The target was a DUF1801 domain-containing protein.

Target sequence: MQEFKADNIDQYIALFSPEVQKRLSEIREMVHEQVPGVEETIKYNMPTFFLQGNLLHFAAYKNHIAMYPAPGGDSALAKEIEPYIKGKSTLQFPLKNDLPYDLIRKIIIALVRDHKSRHQIKNQVS

Starting nanobody binder, numbered sequentially rather than by an antibody scheme: QVQLVESGGGLVQAGGSLRLSCVVSGSYSSRDIMGWYRQAPGKQRELVAAIFGEDDTNYVDSVKGRFTISKDNAKKTVYLQMNSLKPEDTADYFCNLENWDNPDDDVWGQGTQVTVSS

Here is the predicted structure of the unmutated complex.
Amino acid sequence: MQEFKADNIDQYIALFSPEVQKRLSEIREMVHEQVPGVEETIKYNMPTFFLQGNLLHFAAYKNHIAMYPAPGGDSALAKEIEPYIKGKSTLQFPLKNDLPYDLIRKIIIALVRDHKSRHQIKNQVS
Amino acid sequence: QVQLVESGGGLVQAGGSLRLSCVVSGSYSSRDIMGWYRQAPGKQRELVAAIFGEDDTNYVDSVKGRFTISKDNAKKTVYLQMNSLKPEDTADYFCNLENWDNPDDDVWGQGTQVTVSS
């Protein structure tokens, strides 16, 4: 599933089953909600969101959806994401279960906050 | 400050093998994304392989089953094992690092040339 080249997120999503497409699209939509004006690209052959630097990557694999990087700095969120952490920096969400969309939204919010803090991004979209 | 130094390129006949190494100097985390890209004359730079986390790797279709990306965190090194080489694999190969904690700009090596003769 990860052996093809997609030039954009639309093309990437289209290569999967309808059930996976729905999940990928919902994650994509959540990012746009949290980061108006974020740019889409493909890096490492996976969907990538960019705002003066890479914000996050996500991809579908045979048995899970991955998101990178895992957020830092919030001990309450760290407890919630612990079951999904692989290694130290990748989140994996098994496709055999319903995705935890409320948690994924919290993850995206935390990643945006961390990103803005590091880059001192002026409100380019406000 | 992070620097990447590639090695292991060279001239090899079709069907042969090479192993590229990329050594990270400076800040390195096992959490960083590491990758190999290549650029043939007159073509755009393209991903060859990337490794992130412990389990996830991505390959471009043309190298899948022939190339293997791996890393040794103790040595701060990412490898590309290239088997069954073809003339179309001829390119400059570049190591890439995206820092886990500061993913603003990629870090790139200077490249190592791979030439595959028929």

All structures and binding effects described here were computed, not measured.

The first variant carried E54Y, in the binder's CDR2, where Glu54 lay against target Gly87. Predicted affinity was essentially unchanged, and the starting design was retained. Tyr54 rested on the same glycine and found no further partner, which suggested that the ring offered little that glutamate did not.

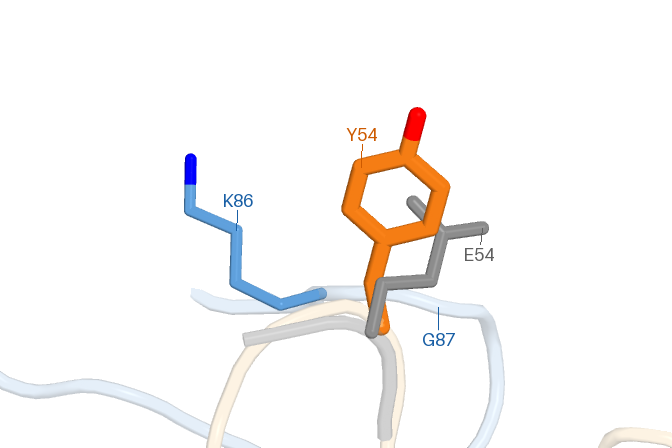
E54Y beside target Lys86 and Gly87, with the old side chain in gray, the new one in orange and target residues in blue. Each close-up shows one of several predicted models, with close polar atoms joined by dashes; only those that persist from model to model count as bonds in the text.

The next variant combined R31K/N58I/D104G. Binder Arg31 touched target Lys88 and Ser89 and made a backbone hydrogen bond to Tyr68. Binder Asn58 hydrogen-bonded to target Tyr61 and the Tyr44 backbone, while binder Asp104 only grazed the surface. This was neither a better nor a poorer predicted binder and was not kept. Lys31 preserved the backbone bond, and Ile58 lay against target Tyr44 and Met46, so nonpolar contact may have compensated for the lost asparagine bonds.

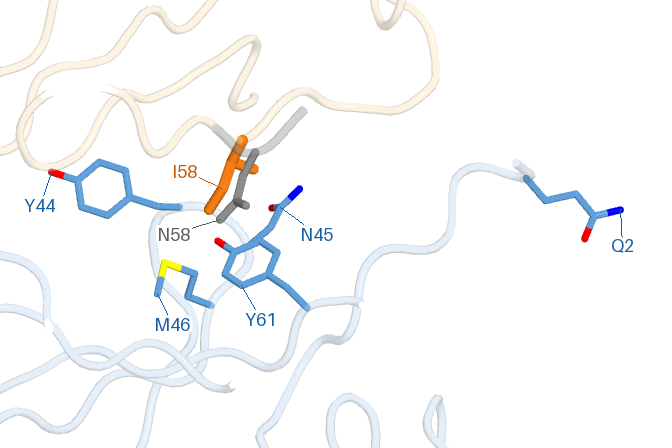
N58I with target Tyr44, Asn45, Met46 and Tyr61.

N58L/E98K replaced the same hydrogen-bonding asparagine along with CDR3 Glu98, which formed a salt bridge with target Lys43, hydrogen-bonded to Asn54 and His57, and touched Tyr44. Predicted affinity decreased sharply, and the variant was dropped. No reliable binding geometry emerged. Placing a positive charge next to target Lys43 was a plausible cause, although the two swaps were not separated.

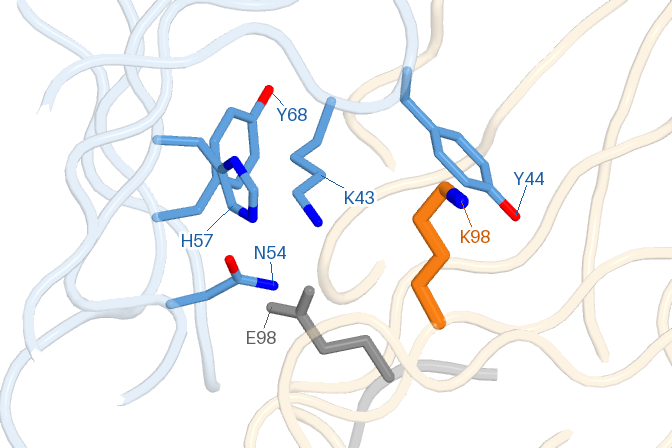
E98K with target Lys43, Tyr44, Asn54 and His57.

R31I/F52M/D56H changed binder Arg31, beside target Tyr68, Lys88 and Ser89; binder Phe52, against target Met46 and Tyr61; and binder Asp56, hydrogen-bonded to target Gln92. The result was a better predicted binder and became the best design so far. His56 kept the Gln92 bond, added bonds to target His64 and Tyr68, and lay against Tyr61. Met52 contacted target Met46 and Tyr68, and Ile31 lost the backbone bond. A histidine ring can both pack and hydrogen-bond, which may have suited this polar, aromatic patch, but the gain belonged to the swaps as a set.

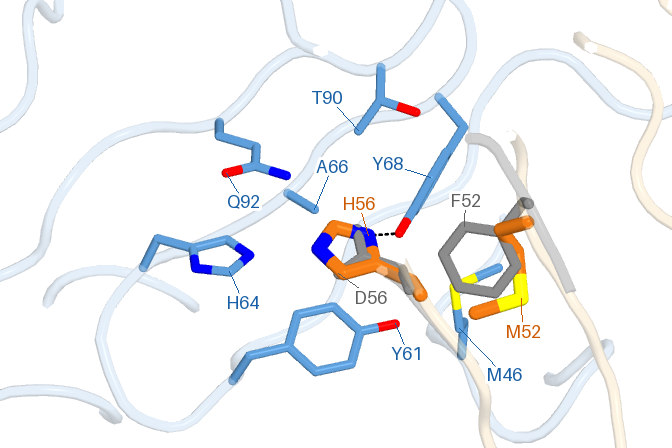
D56H and F52M among target Met46, Tyr61, His64, Tyr68 and Gln92.

On this background, N102D/D105W/D106Q altered CDR3. Binder Asn102 skimmed target Lys122, while binder Asp105 and Asp106 formed salt bridges with target Lys122 and Lys43, respectively. A large decrease in predicted affinity ruled the variant out. Asp102 remained marginal, neither Trp105 nor Gln106 held a stable contact, and the binder shifted on the target. Removing both charge pairs probably loosened this side of the interface.

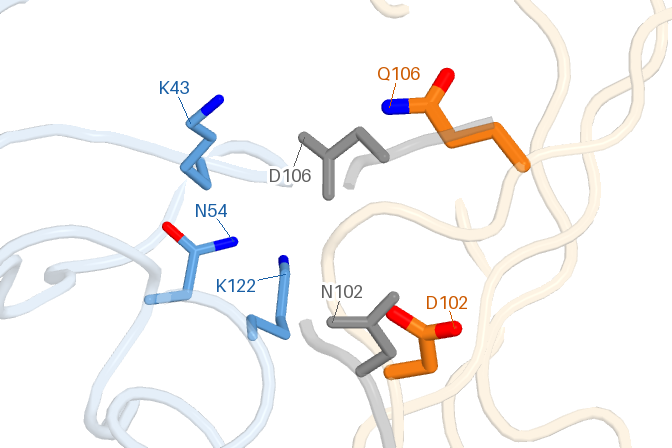
N102D and D106Q with target Lys43, Asn54 and Lys122.

M52F/N58M exchanged binder Met52, which contacted target Met46 and Tyr68, and binder Asn58, which bonded to the target Tyr44 backbone. It was a much poorer predicted binder and was discarded. Phe52 had the same partners as methionine and Met58 touched target Tyr44 and Asn45, but the binder moved and its His56 lost the bond to target His64. Because an earlier variant had tolerated the loss of Asn58, a poor combined fit seemed likelier than the missing backbone bond alone.

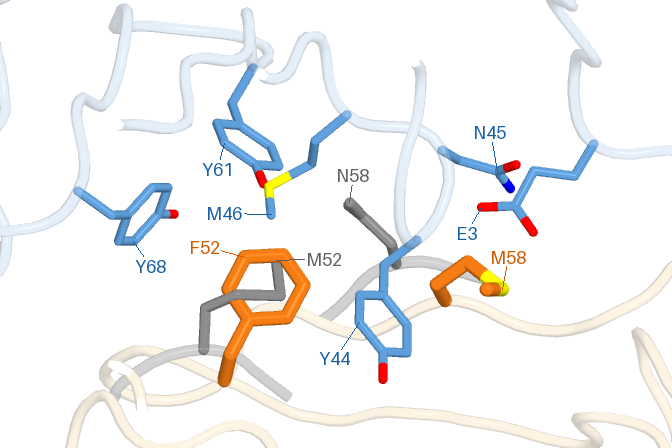
N58M and M52F near target Tyr44, Asn45, Met46 and Tyr68.

S30D/E54L involved binder Ser30 and Glu54, then in faint contact with target Lys88 and Gly87, respectively. Predicted affinity held level, and neither swap was adopted. Asp30 formed a salt bridge with Lys88 and Leu54 settled on Gly87, but binder Ile31 lost contact with target Lys88 and Ser89. The changes may have cancelled, and exposed salt bridges often add little because water competes for both charges.

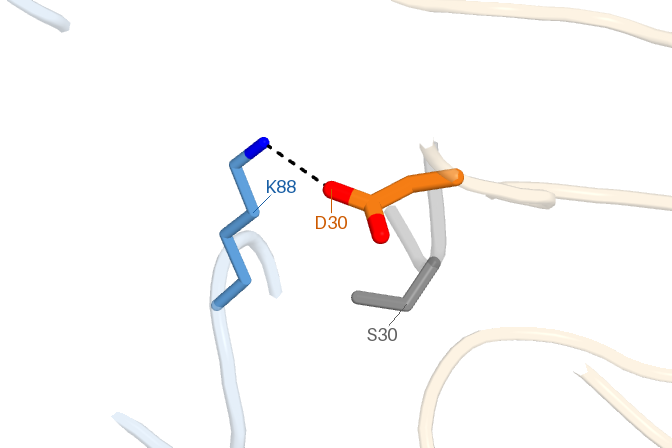
S30D beside target Lys88.

I33L/L97F/E98W came next. Binder Ile33 touched target Tyr44 and His57, binder Leu97 brushed Tyr44, and binder Glu98 contacted Tyr44 while bonding to target Asn54 and His57. Predicted affinity decreased greatly, so the best design so far stood. Leu33 and Trp98 both packed broadly, including against target Tyr68, yet the glutamate's hydrogen bonds were gone, as was the bond from binder His56 to Tyr68. Added hydrophobic bulk apparently could not replace these polar interactions.

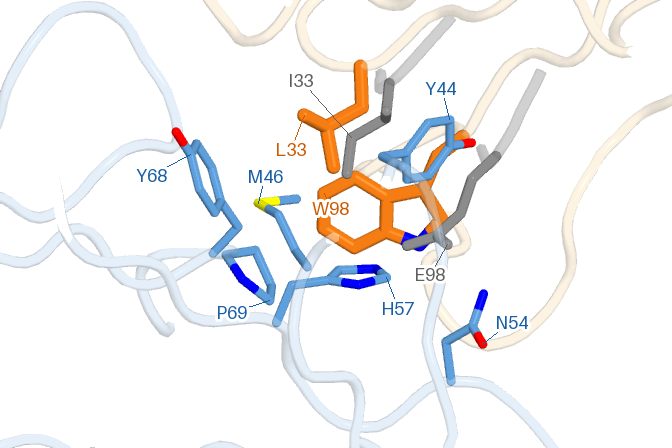
E98W and I33L among target Tyr44, Met46, Asn54, His57, Tyr68 and Pro69.

The single swap N96Q lengthened binder Asn96, which touched and hydrogen-bonded to target Tyr44. Predicted affinity increased, making this the best design so far. Gln96 kept both interactions and binder Glu98 gained its own bond to Tyr44, although binder Ile31 lost its contacts with target Lys88 and Ser89. The extra methylene may have let the amide meet the tyrosine at a more favorable distance or angle.

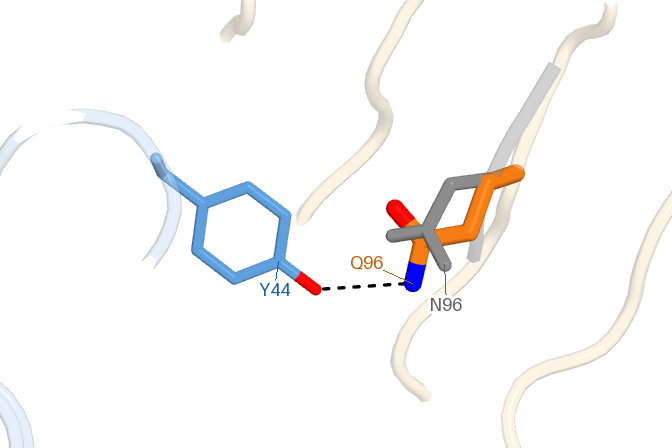
N96Q beside target Tyr44.

H56D/E98D replaced binder His56, engaged with target Tyr61, His64 and Tyr68, and shortened binder Glu98, bonded to target Tyr44, Asn54 and His57. The variant was a poorer predicted binder and was set aside. Both aspartates retained most of the hydrogen bonds. However, Asp56 no longer packed against His64, Asp98 lost the Tyr44 bond, and binder Asp106 lost its salt bridge to target Lys43. The smaller side chains may have filled these sites less snugly.

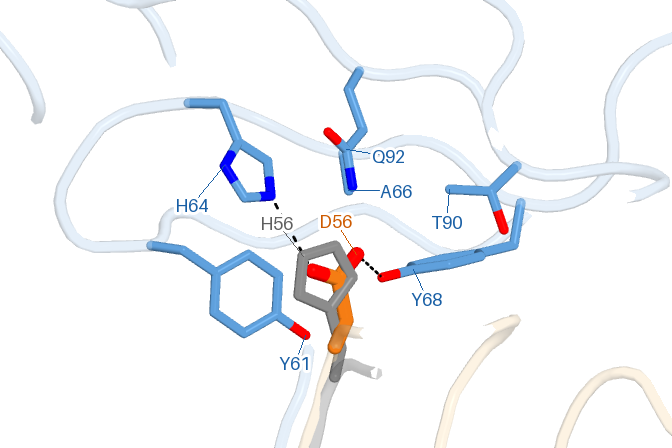
H56D with target Tyr61, His64, Tyr68 and Gln92.

M52F/Q96N/N102G reverted binder Met52, against target Met46 and Tyr68, and binder Gln96, bonded to target Tyr44. It also removed the side chain of binder Asn102, which had no stable partner. Predicted affinity decreased, and the swaps were not kept. Phe52 and Asn96 both contacted Tyr44 and Gly102 grazed target Arg118, but binder Glu98 lost its Tyr44 bond. Undoing N96Q could have explained the decrease without any penalty from the other swaps.

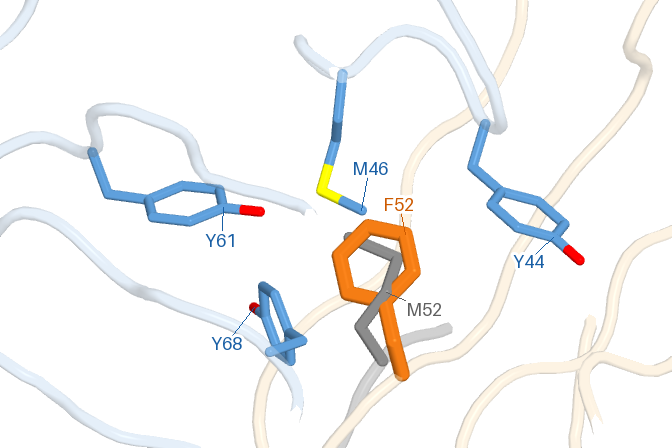
M52F among target Tyr44, Met46, Tyr61 and Tyr68.

Q96N/E98D shortened binder Gln96 and Glu98, both bonded to target Tyr44 and the latter also to Asn54 and His57. This gave a poorer predicted binder, leaving the best design so far in place. Asn96 still bonded to Tyr44, whereas Asp98 bonded only to Asn54 and His57. Since the functional groups were unchanged, reach appeared to matter, though the share due to Asp98 was unresolved.

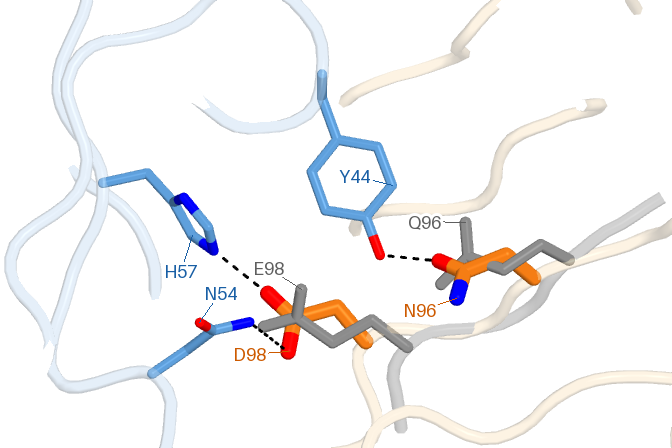
E98D and Q96N with target Tyr44, Asn54 and His57.

G53F/D101N changed binder Gly53, which lightly touched target Tyr68 and Thr90, and binder Asp101, at the edge of target Arg118. Predicted affinity decreased steeply, and the variant was rejected. Phe53 lay along the target loop from Lys86 to Lys88, Asn101 stayed marginal, and binder His56 lost its hold on target His64. A large ring in place of glycine may have distorted CDR2 at the expense of existing contacts.

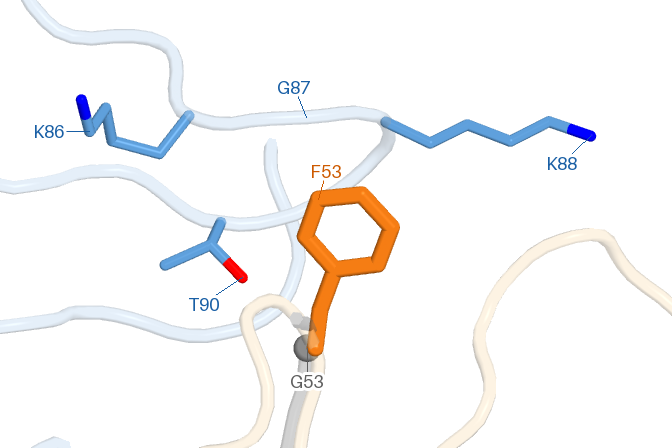
G53F beside target Lys86, Gly87, Lys88 and Thr90.

D101Y again replaced binder Asp101, with its glancing contact to target Arg118. There was no appreciable change in predicted affinity, and the swap was not carried forward. Tyr101 was just as loosely engaged, suggesting that this position contributed little. New interactions from binder His56 to target Gln92 and from binder Asp104 to target Lys122 brought no evident benefit.

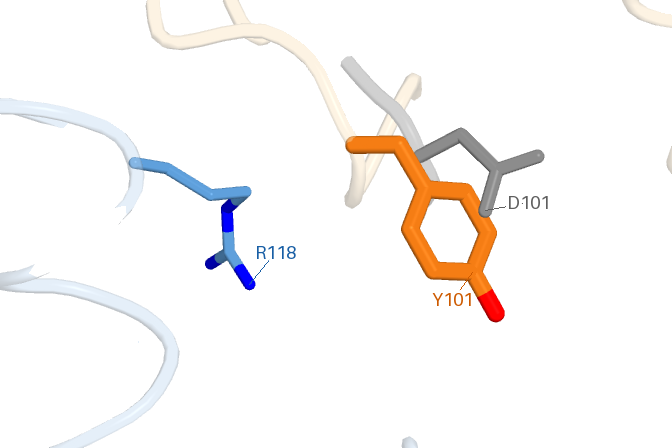
D101Y beside target Arg118.

D32E extended CDR1 Asp32, which only just reached target Ser89. The variant was a comparable predicted binder, so Asp32 stayed. Glu32 lay against target Lys88 and Ser89 but formed no salt bridge. As with the swaps at binder positions 30 and 54, extra contact with this loop seemed to be worth little.

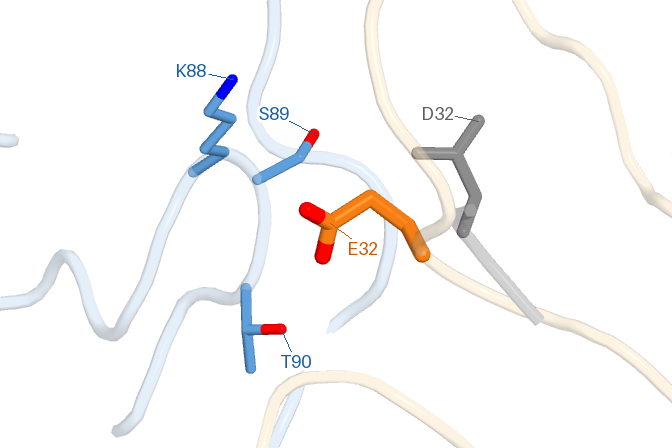
D32E with target Lys88, Ser89 and Thr90.

E98V altered only binder Glu98, which packed against and hydrogen-bonded to target Tyr44, Asn54 and His57. It produced a far poorer predicted binder and was discarded. Val98 touched only Tyr44, and its short nonpolar side chain could make none of those bonds. This variant isolated the importance of the glutamate, most likely as the center of a polar network.

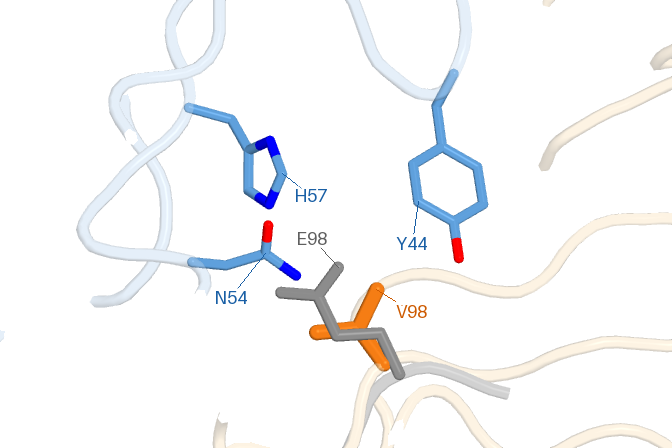
E98V with target Tyr44, Asn54 and His57.

I33F/N102G enlarged binder Ile33, which lay against target Tyr44 and His57, and trimmed binder Asn102, which lacked a stable contact. Predicted affinity increased, and the variant became the best design so far. Phe33 packed against target Tyr68, Pro69 and Ser89, and its backbone hydrogen-bonded to Tyr44. Binder Asp32 gained a bond to Ser89, although binder Glu98 lost its bond to Tyr44. Gly102 merely brushed target Arg118, so aromatic packing against tyrosine and proline was a plausible explanation, but neither swap was tested alone.

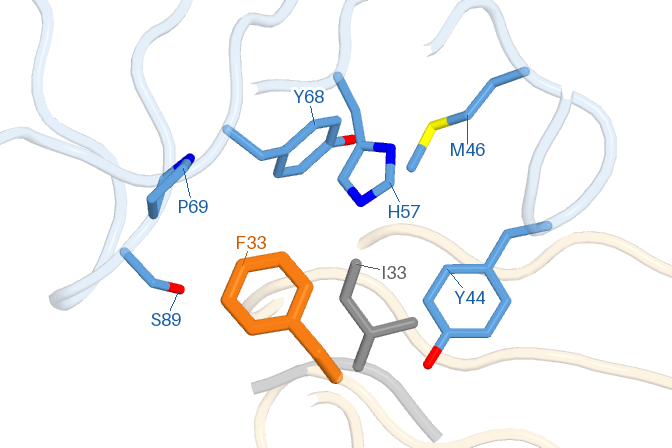
I33F among target Tyr44, His57, Tyr68, Pro69 and Ser89.

Y59D/E98L replaced binder Tyr59, which skimmed target Asn45, and binder Glu98, now salt-bridged to target Lys43, bonded to Asn54 and His57, and touching Tyr44. Predicted affinity decreased markedly, and the variant was dropped. Asp59 had no stable partner, Leu98 made only packing contacts with Lys43 and Tyr44, and binder Phe33 lost its backbone bond. The large loss was consistent with a need for the carboxylate at position 98, though Y59D may have contributed.

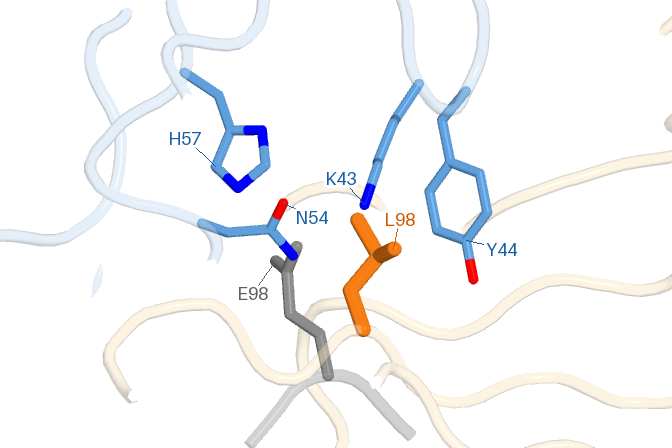
E98L with target Lys43, Tyr44, Asn54 and His57.

The best design overall carried R31I/I33F/F52M/D56H/N96Q/N102G. It was a far better predicted binder than the starting nanobody, and its interface was modelled with confidence.

Final sequence: QVQLVESGGGLVQAGGSLRLSCVVSGSYSSIDFMGWYRQAPGKQRELVAAIMGEDHTNYVDSVKGRFTISKDNAKKTVYLQMNSLKPEDTADYFCQLENWDGPDDDVWGQGTQVTVSS

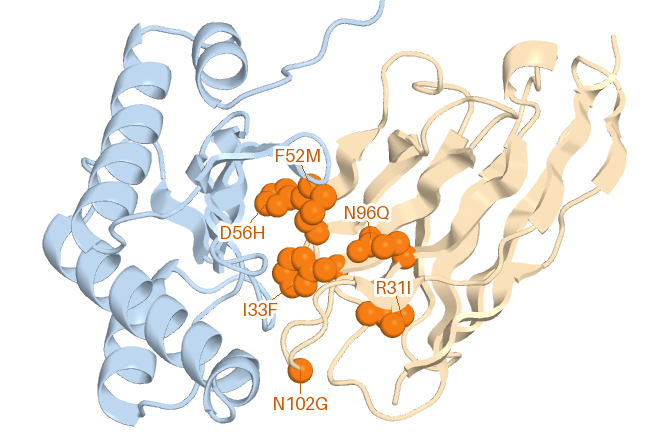
The final complex, with the target in pale blue, the binder in pale orange and side chains that differ from the start as orange spheres.

The predictions favored a binder that surrounded target Tyr44 while satisfying the polar groups nearby. The clearest preferences were glutamate at binder position 98, facing target Lys43, Asn54 and His57, and glutamine rather than asparagine at position 96, bonded to Tyr44. Binder Leu47 and Ala50 supplied nonpolar contact with that tyrosine, and binder Asn58 bonded to its backbone. Around target Tyr68, the favored design had an aromatic ring at binder position 33, a flexible hydrophobic methionine at 52 and a hydrogen-bonding histidine at 56. It also kept aspartates at 105 and 106, the latter paired with target Lys43. Support for these last positions came only from combined swaps.

The predictions argued most strongly against a nonpolar or positively charged residue at binder position 98. They also disfavored variants that shortened positions 96 or 98, removed Asp105 and Asp106 together, combined Phe52 with Met58, or put a bulky ring in place of Gly53. The swaps tried at peripheral binder positions 30, 32, 54 and 101 left predicted affinity about the same, even when they added contacts.